The target was the putative pre-16S rRNA nuclease from Bacillota.

Target sequence: MIIMGVDLGHARTGIAVCDKREILASPVKVITAYTNEKVAAEAAALAKELRAEKIVVGLPRNMDGSEGESAQNARAFAAMLQESTGLPVVMQDERGTTVTAHGYLNETNVRGKKRKQTVDAVAAVIILQNYLDSTR

Starting minibinder sequence: PTEEEYKRMLQTYEDLLHALGRILMKTGRVLGKDSDMYKANDALFNALEGNYLEVRQEFIDFLAAQ

Predicted structure:
């Protein structure tokens, strides 16, 4: 199954894809858009181009398991994406992974648009890979 | 950024490099180094490592200016 991974951010959204055997994730692109509607439209078009059959969206929960604004926004985005694509969308909990820290780099690394795009792409790959590893 | 902020940035980069490095090595074992997926992960790893080294140099310069 071809699975697309998504790391939703406010300005930049990382996209990753896996192989047909669901073994390895690799980067696809970073979407630059400022509304969930625009991000979802680009992500849906990309899912079709990649022939994805499932979408995995990162869920940025707090370490205690509670959900703040970012997690609620990710769930709203996932619902929008499922409605527009008709594909199953699964949330991947990001707690206790290196992915939970990448937002810190983006907040403090003010001179590096390229640096921020690189970090977002890495996060998307790690999110999808963690999902693949969890399903074995 | 403060000294503690630099240390946290560098630790986060190191953790991401470790995680992506494992994925890259697995891609090489399973799909081979000539695969498009290996090349994509390798390019991403090199870009991340480059960013890390730049931030590390910024920290060294910050400490020298104190």
């Amino acid at each position: 199954m071809i699975i697309m991974g998504v790391d939703l951010g406010h300005a930049r959204t990382g996209i990753a894809v896996c192989d047909k055997r669901e073994i390895l994730a690799s980067p696809v692109k970073v979407i630059t858009a400022y509304t969930n509607e625009k991000v979802a439209a680009e992500a849906a078009a990309l899912a079709k181009e990649l022939r994805a059959e499932k979408i995995v969206v990162g869920l940025p929960r707090n370490m205690d398991g509670s959900e703040g604004e970012s997690a609620q926004n990710a769930r709203a985005f996932a619902a929008m994406l499922q409605e527009s694509t008709g594909l199953p969308v699964v949330m991947q909990d990001e707690r206790g992974t290196t992915v939970t820290a990448h937002g810190y780099l983006n907040e403090t690394n003010v001179r590096g648009k390229k640096r921020k795009q690189t970090v977002d792409a890495v996060a998307a790959v790690i999110i999808l890979q963690n999902y693949l590893d969890s399903t074995r | 950024p403060t000294e503690e902020e630099y240390k946290r940035m560098l630790q986060t980069y190191e953790d991401l490099l470790h995680a992506l490095g494992r994925i890259l090595m697995k891609t090489g074992r399973v799909l081979g180094k000539d695969s498009d997926m290996y090349k994509a992960n390798d390019a991403l790893f090199n870009a991340l490592e480059g960013n890390y080294l730049e931030v590390r140099q910024e920290f060294i310069d910050f400490l020298a200016a104190q």

All structures and binding effects described here were computed, and none was measured.

Round 1 introduced M37L into the starting design, the first parent. Met37, on the binder's second helix, lay against target Cys18, Asp19, Leu24, Ala25 and Ser26. The change was predicted to diminish binding sharply, and no reliable bound arrangement emerged. Leucine is also hydrophobic, but its shorter, branched side chain probably could not follow this surface as flexible methionine did.

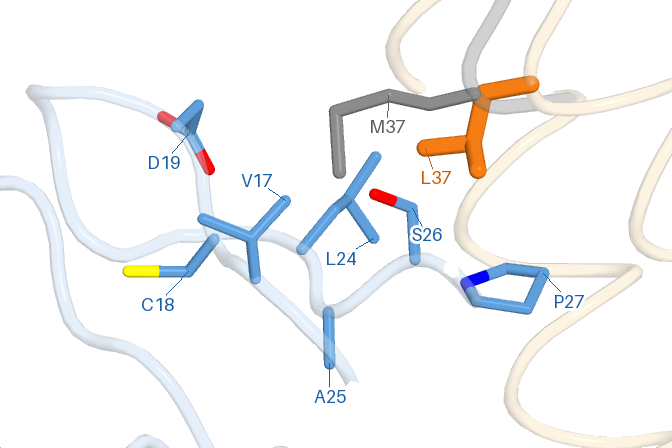
M37L near target Cys18, Asp19, Leu24 and Ser26, with the old side chain in gray, the new one in orange and target residues in blue. Dashes in these pictures mark polar contacts in a single prediction; the text follows the consensus of the predictions, so the two can differ.

Round 2 tested K26M on the binder's first helix, where Lys26 rested on target Leu24 and formed a salt bridge with Asp133. The calculation strongly disfavored the variant and could not place it on the target with confidence. Methionine offers a similar length without the charge, so losing the pairing with Asp133 was the likely cause.

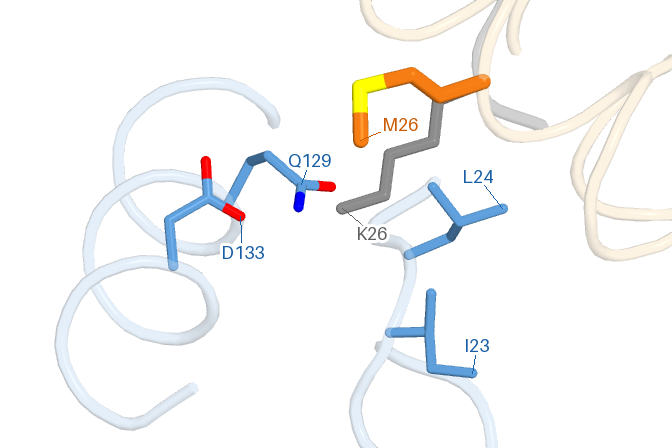
K26M, overlaid on the parent's pose, near target Leu24, Gln129 and Asp133.

In round 3, A47E replaced a second-helix alanine that only grazed target Thr118. This was predicted to boost binding, and the variant became the parent. Glu47 reached far enough to form a hydrogen bond with Thr118, which may have contributed to the gain.

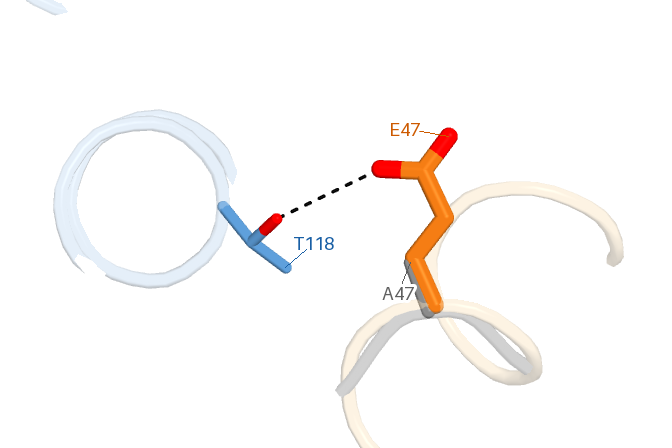
A47E beside target Thr118.

Round 4 made D15N in the first helix, where Asp15 sat against target Thr98. The change was computed to be highly unfavorable. Asn15 kept only marginal contact with Thr98. The two side chains are nearly the same size, which suggested that the charge or hydrogen-bonding pattern of aspartate mattered, although the contacts did not explain so large an effect.

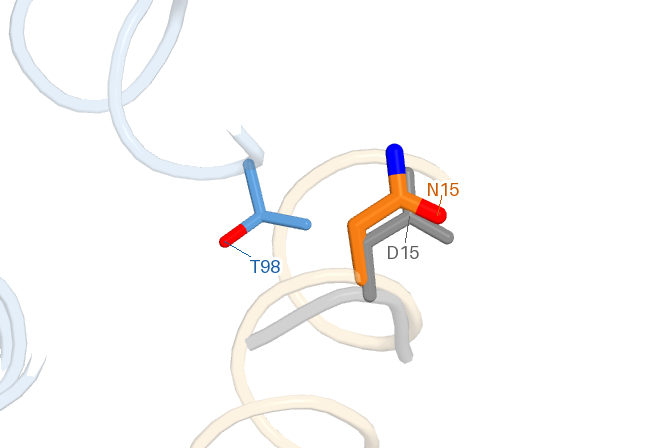
D15N beside target Thr98.

Round 5 examined N41L. Asn41, on the second helix, formed a hydrogen bond with the backbone of target Ala25 and leaned on Ser26. Predicted binding diminished greatly, and the model no longer settled on a dependable complex. Leucine has no polar group, so it may have covered the target backbone while depriving it of a hydrogen-bond partner.

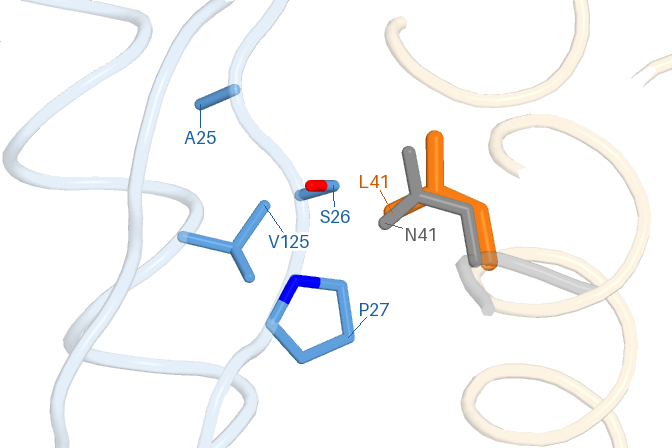
N41L near target Ala25, Ser26 and Pro27.

Round 6 returned with M37H to the methionine that spanned target Cys18, Asp19 and Leu24 through Ser26. Predicted binding was essentially unchanged, and the parent was kept. His37 contacted Asp19 and Ser26 and formed a hydrogen bond with the latter. Elsewhere, binder Leu31 gained contact with target Asp19, while binder Met9 lost contact with target Asn109. The new polar interaction plausibly made up for narrower packing, a compensation unavailable to leucine.

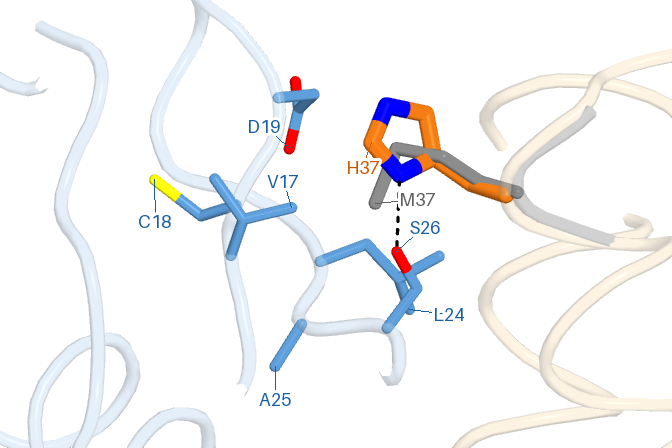
M37H near target Cys18, Asp19, Leu24 and Ser26.

In round 7, N51S altered a second-helix asparagine that lay against target Arg115. The calculation favored the change, and it joined A47E in the parent. Ser51 still touched Arg115, and new contacts appeared between binder Val55 and Arg115 and between binder Tyr13 and target Val119. The smaller side chain may have let both helices settle closer to the target.

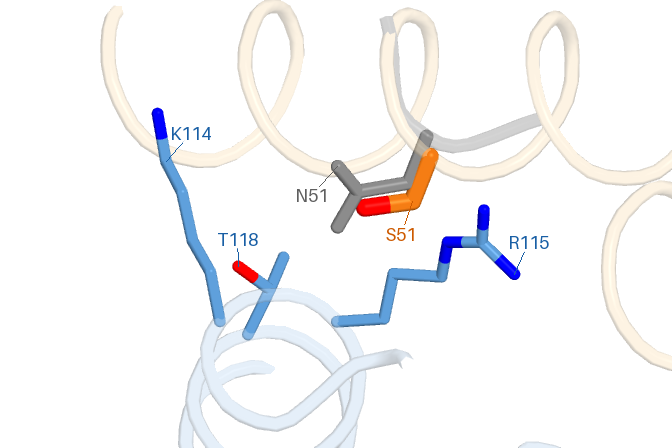
N51S near target Lys114, Arg115 and Thr118.

Round 8 applied the reversion E47A to the glutamate that was hydrogen-bonded to target Thr118. The calculation was indifferent to it, and the parent retained Glu47. Ala47 again made only glancing contact with Thr118. The hydrogen bond thus seemed dispensable with Ser51 present, which qualified the gain predicted in round 3.

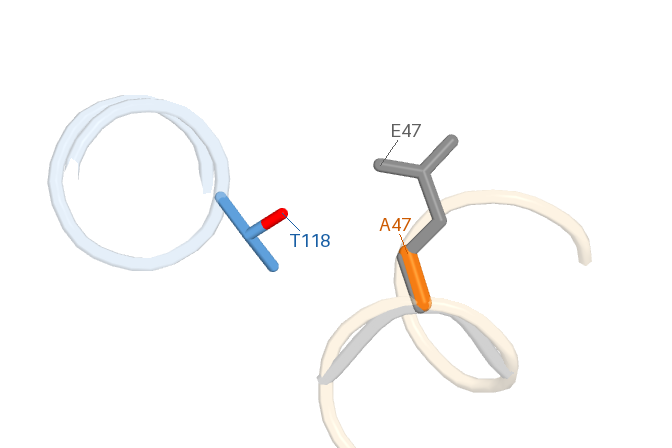
E47A beside target Thr118.

Round 9 tested L44M at a second-helix leucine nestled against target Pro27, Ala121 and Val122. The substitution was strongly disfavored by the calculation. Met44 kept these partners and also reached Val125, but binder Tyr13 lost contact with target Val119, and the Glu47 hydrogen bond to Thr118 disappeared. Binder Lys26 also came close to the like-charged target Arg136. The longer side chain probably shifted the whole binder, costing more than its added contact returned.

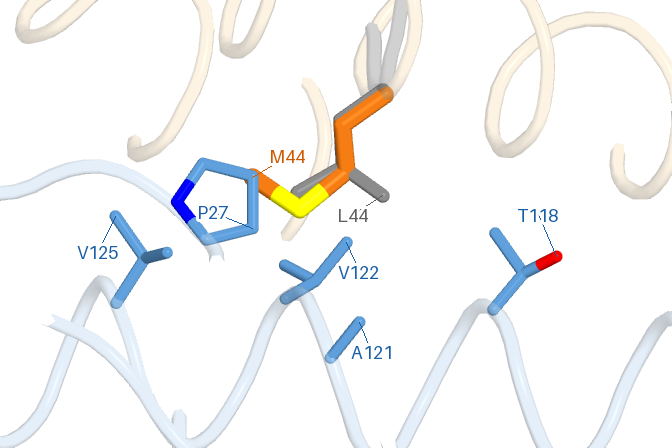
L44M near target Pro27, Ala121, Val122 and Val125.

Round 10 introduced V55K in the second helix, where Val55 rested on target Arg115. A large loss of binding was predicted, with no trustworthy placement of the binder. Lysine would have put a positive charge beside Arg115, probably repelling it and competing for binder Glu54 and Glu58, its salt-bridge partners.

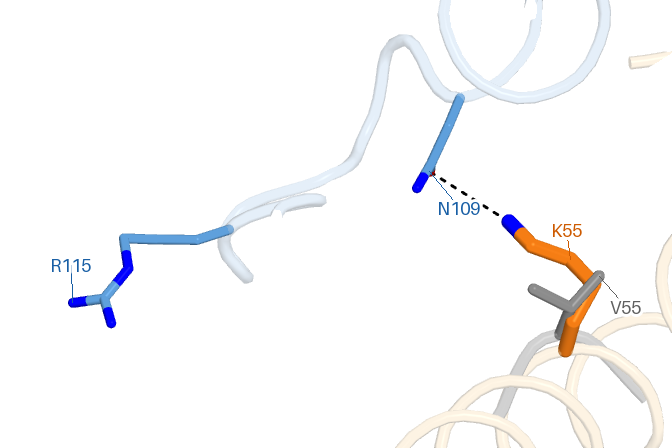
V55K near target Asn109 and Arg115.

In round 11, E47L again replaced the glutamate bonded to target Thr118. The change was computed to be roughly neutral and was not carried forward. Leu47 merely brushed target Lys114 and Thr118. With glutamate, alanine and leucine performing alike in this parent, position 47 appeared to be a tolerant site at the rim of the interface.

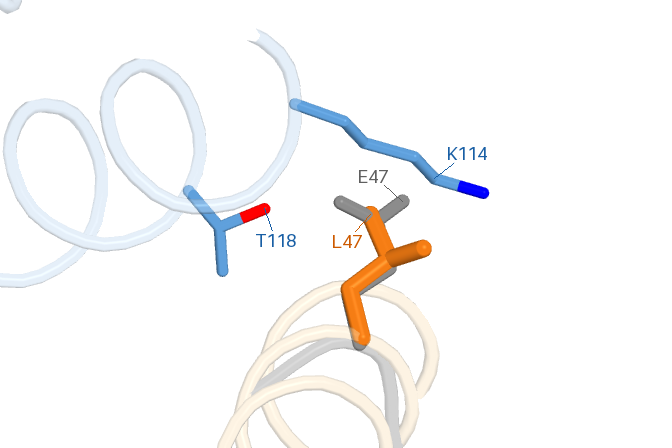
E47L near target Lys114 and Thr118.

Round 12 made M37S at the methionine covering target Cys18, Asp19, Leu24, Ala25 and Ser26. This was predicted to diminish binding severely. Ser37 retained just a faint contact with Ser26. Taken with the leucine and histidine variants, the result suggested that polarity alone was insufficient and that this position needed both reach and a suitable shape.

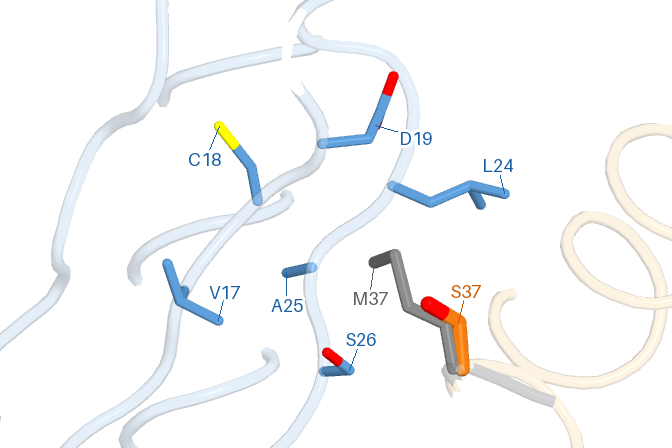
M37S near target Cys18, Asp19, Leu24 and Ser26.

Round 13 combined two first-helix changes, L16Q/L20H. Leu16 touched target Thr98 and Val122, and Leu20 also lay against Val122. The pair was computed to be very unfavorable, leaving the binding geometry uncertain. Polar groups were probably costly to bury against Val122 in the hydrophobic center of the interface, though the two effects could not be separated.

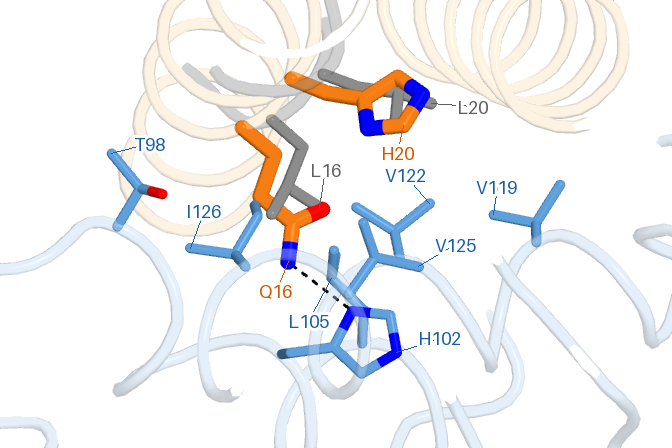
L16Q/L20H near target Thr98, Leu105, Val122 and Ile126.

Round 14 tested T12I/K26R, also on the first helix. Thr12 contacted target Ala101 and Leu105, while Lys26 lay on Leu24 and paired with Asp133. Together the changes were predicted to boost binding, and both entered the parent. Ile12 kept threonine's partners and added target Tyr104, with which binder Met9 also gained contact. Arg26 preserved the Leu24 contact and the salt bridge. Fuller hydrophobic packing at position 12 or arginine's broader charged group could have helped, but neither change was tested alone.

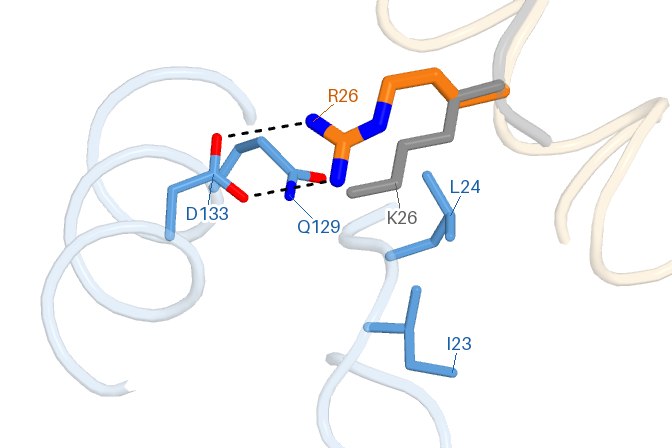
K26R near target Leu24, Gln129 and Asp133.

In round 15, M37N/N41V replaced the methionine lying across target Cys18, Asp19 and Leu24 through Ser26, together with the asparagine that bonded to the Ala25 backbone and touched Ser26. The calculation disfavored the combination. Asn37 scarcely reached Ser26, and Val41 touched Ser26 without forming the backbone hydrogen bond. Both losses echoed earlier rounds and may have contributed, although the contacts did not explain why this pair was penalized less than M37S or N41L had been in earlier parents.

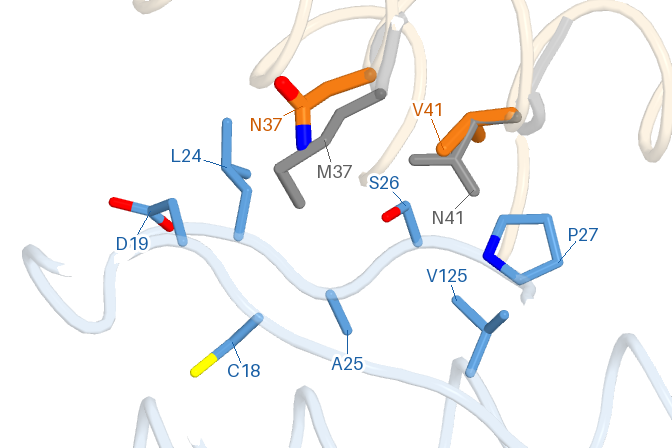
M37N/N41V near target Asp19, Leu24, Ala25 and Ser26.

Round 16 introduced L16K/I23E into the first helix. Binder Leu16 contacted target Thr98 and Val122, and binder Ile23 sat against target Val125, Ile126 and Gln129. Binding was predicted to diminish drastically, and no credible complex was obtained. Either charge could have been responsible, since each would have had to shed water against a largely nonpolar surface.

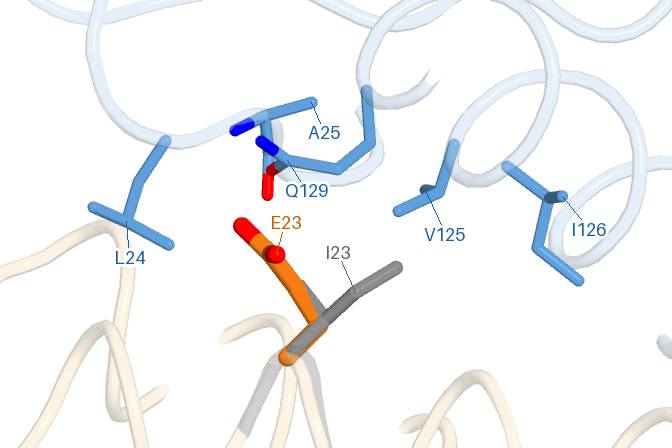
I23E, overlaid on the parent's pose, near target Val125, Ile126 and Gln129.

Round 17 examined I12S at the isoleucine touching target Ala101, Tyr104 and Leu105. The change was computed to be unfavorable and was not kept. Ser12 held on to Ala101 and Leu105 but lost Tyr104. Along the same helix, binder Glu5 gained a backbone hydrogen bond to Tyr104, Asp15 picked up target Thr97, Leu16 exchanged target Thr98 for Ala101, and Tyr13 lost target Val119. The small polar residue apparently filled the site poorly and let the helix slip. This supported a role for hydrophobic bulk at position 12 without establishing which change had driven round 14.

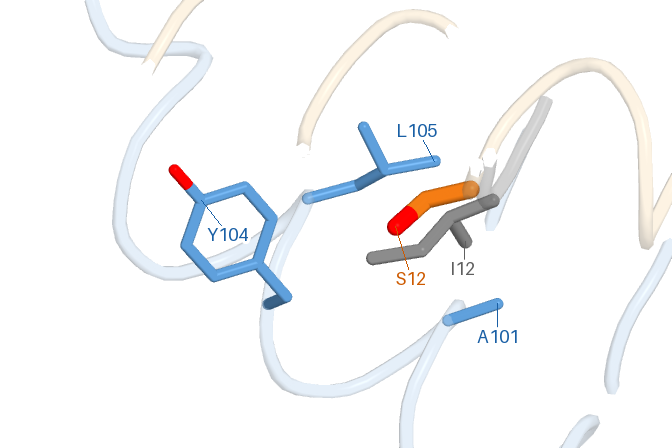
I12S near target Ala101, Tyr104 and Leu105.

The best design overall was the parent from round 14, which carried T12I/K26R/A47E/N51S. It was favored over the starting design by a wide margin, and its interface was modelled with confidence.

Final minibinder sequence: PTEEEYKRMLQIYEDLLHALGRILMRTGRVLGKDSDMYKANDALFNELEGSYLEVRQEFIDFLAAQ

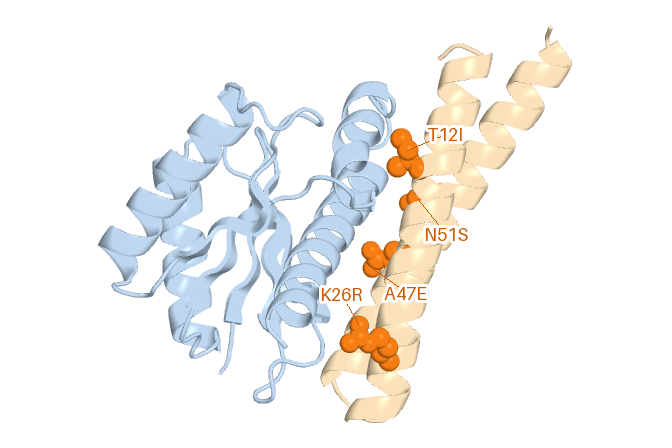
The final complex, with the target in pale blue, the binder in pale orange and side chains that differ from the start as orange spheres.

For this target, the predictions favored a closely fitted hydrophobic center. Binder Leu16, Leu20, Ile23, Leu44 and Leu48 covered the target surface around Val122, Val125 and Ile126, while Met9, Ile12 and Tyr13 covered the patch around Tyr104 and Leu105. Paired polar or charged replacements in the center were disfavored, as were serine at position 12 and even the longer methionine at position 44. Beside target Asp19 and Ser26, binder position 37 suited methionine or histidine, but not leucine or serine. Position 41 was best left as asparagine, able to bond to the target backbone at Ala25.

Around that center, the predictions favored complementary charge. Binder position 26 needed lysine or arginine opposite target Asp133, and aspartate was preferred to asparagine at position 15, beside target Thr98. Target Arg115 was best met by the binder's small Ser51, nonpolar Val55 and acidic Glu54 and Glu58, with a positive charge at position 55 to be avoided. Position 47 allowed the most freedom, accepting glutamate, alanine or leucine once Ser51 was in place.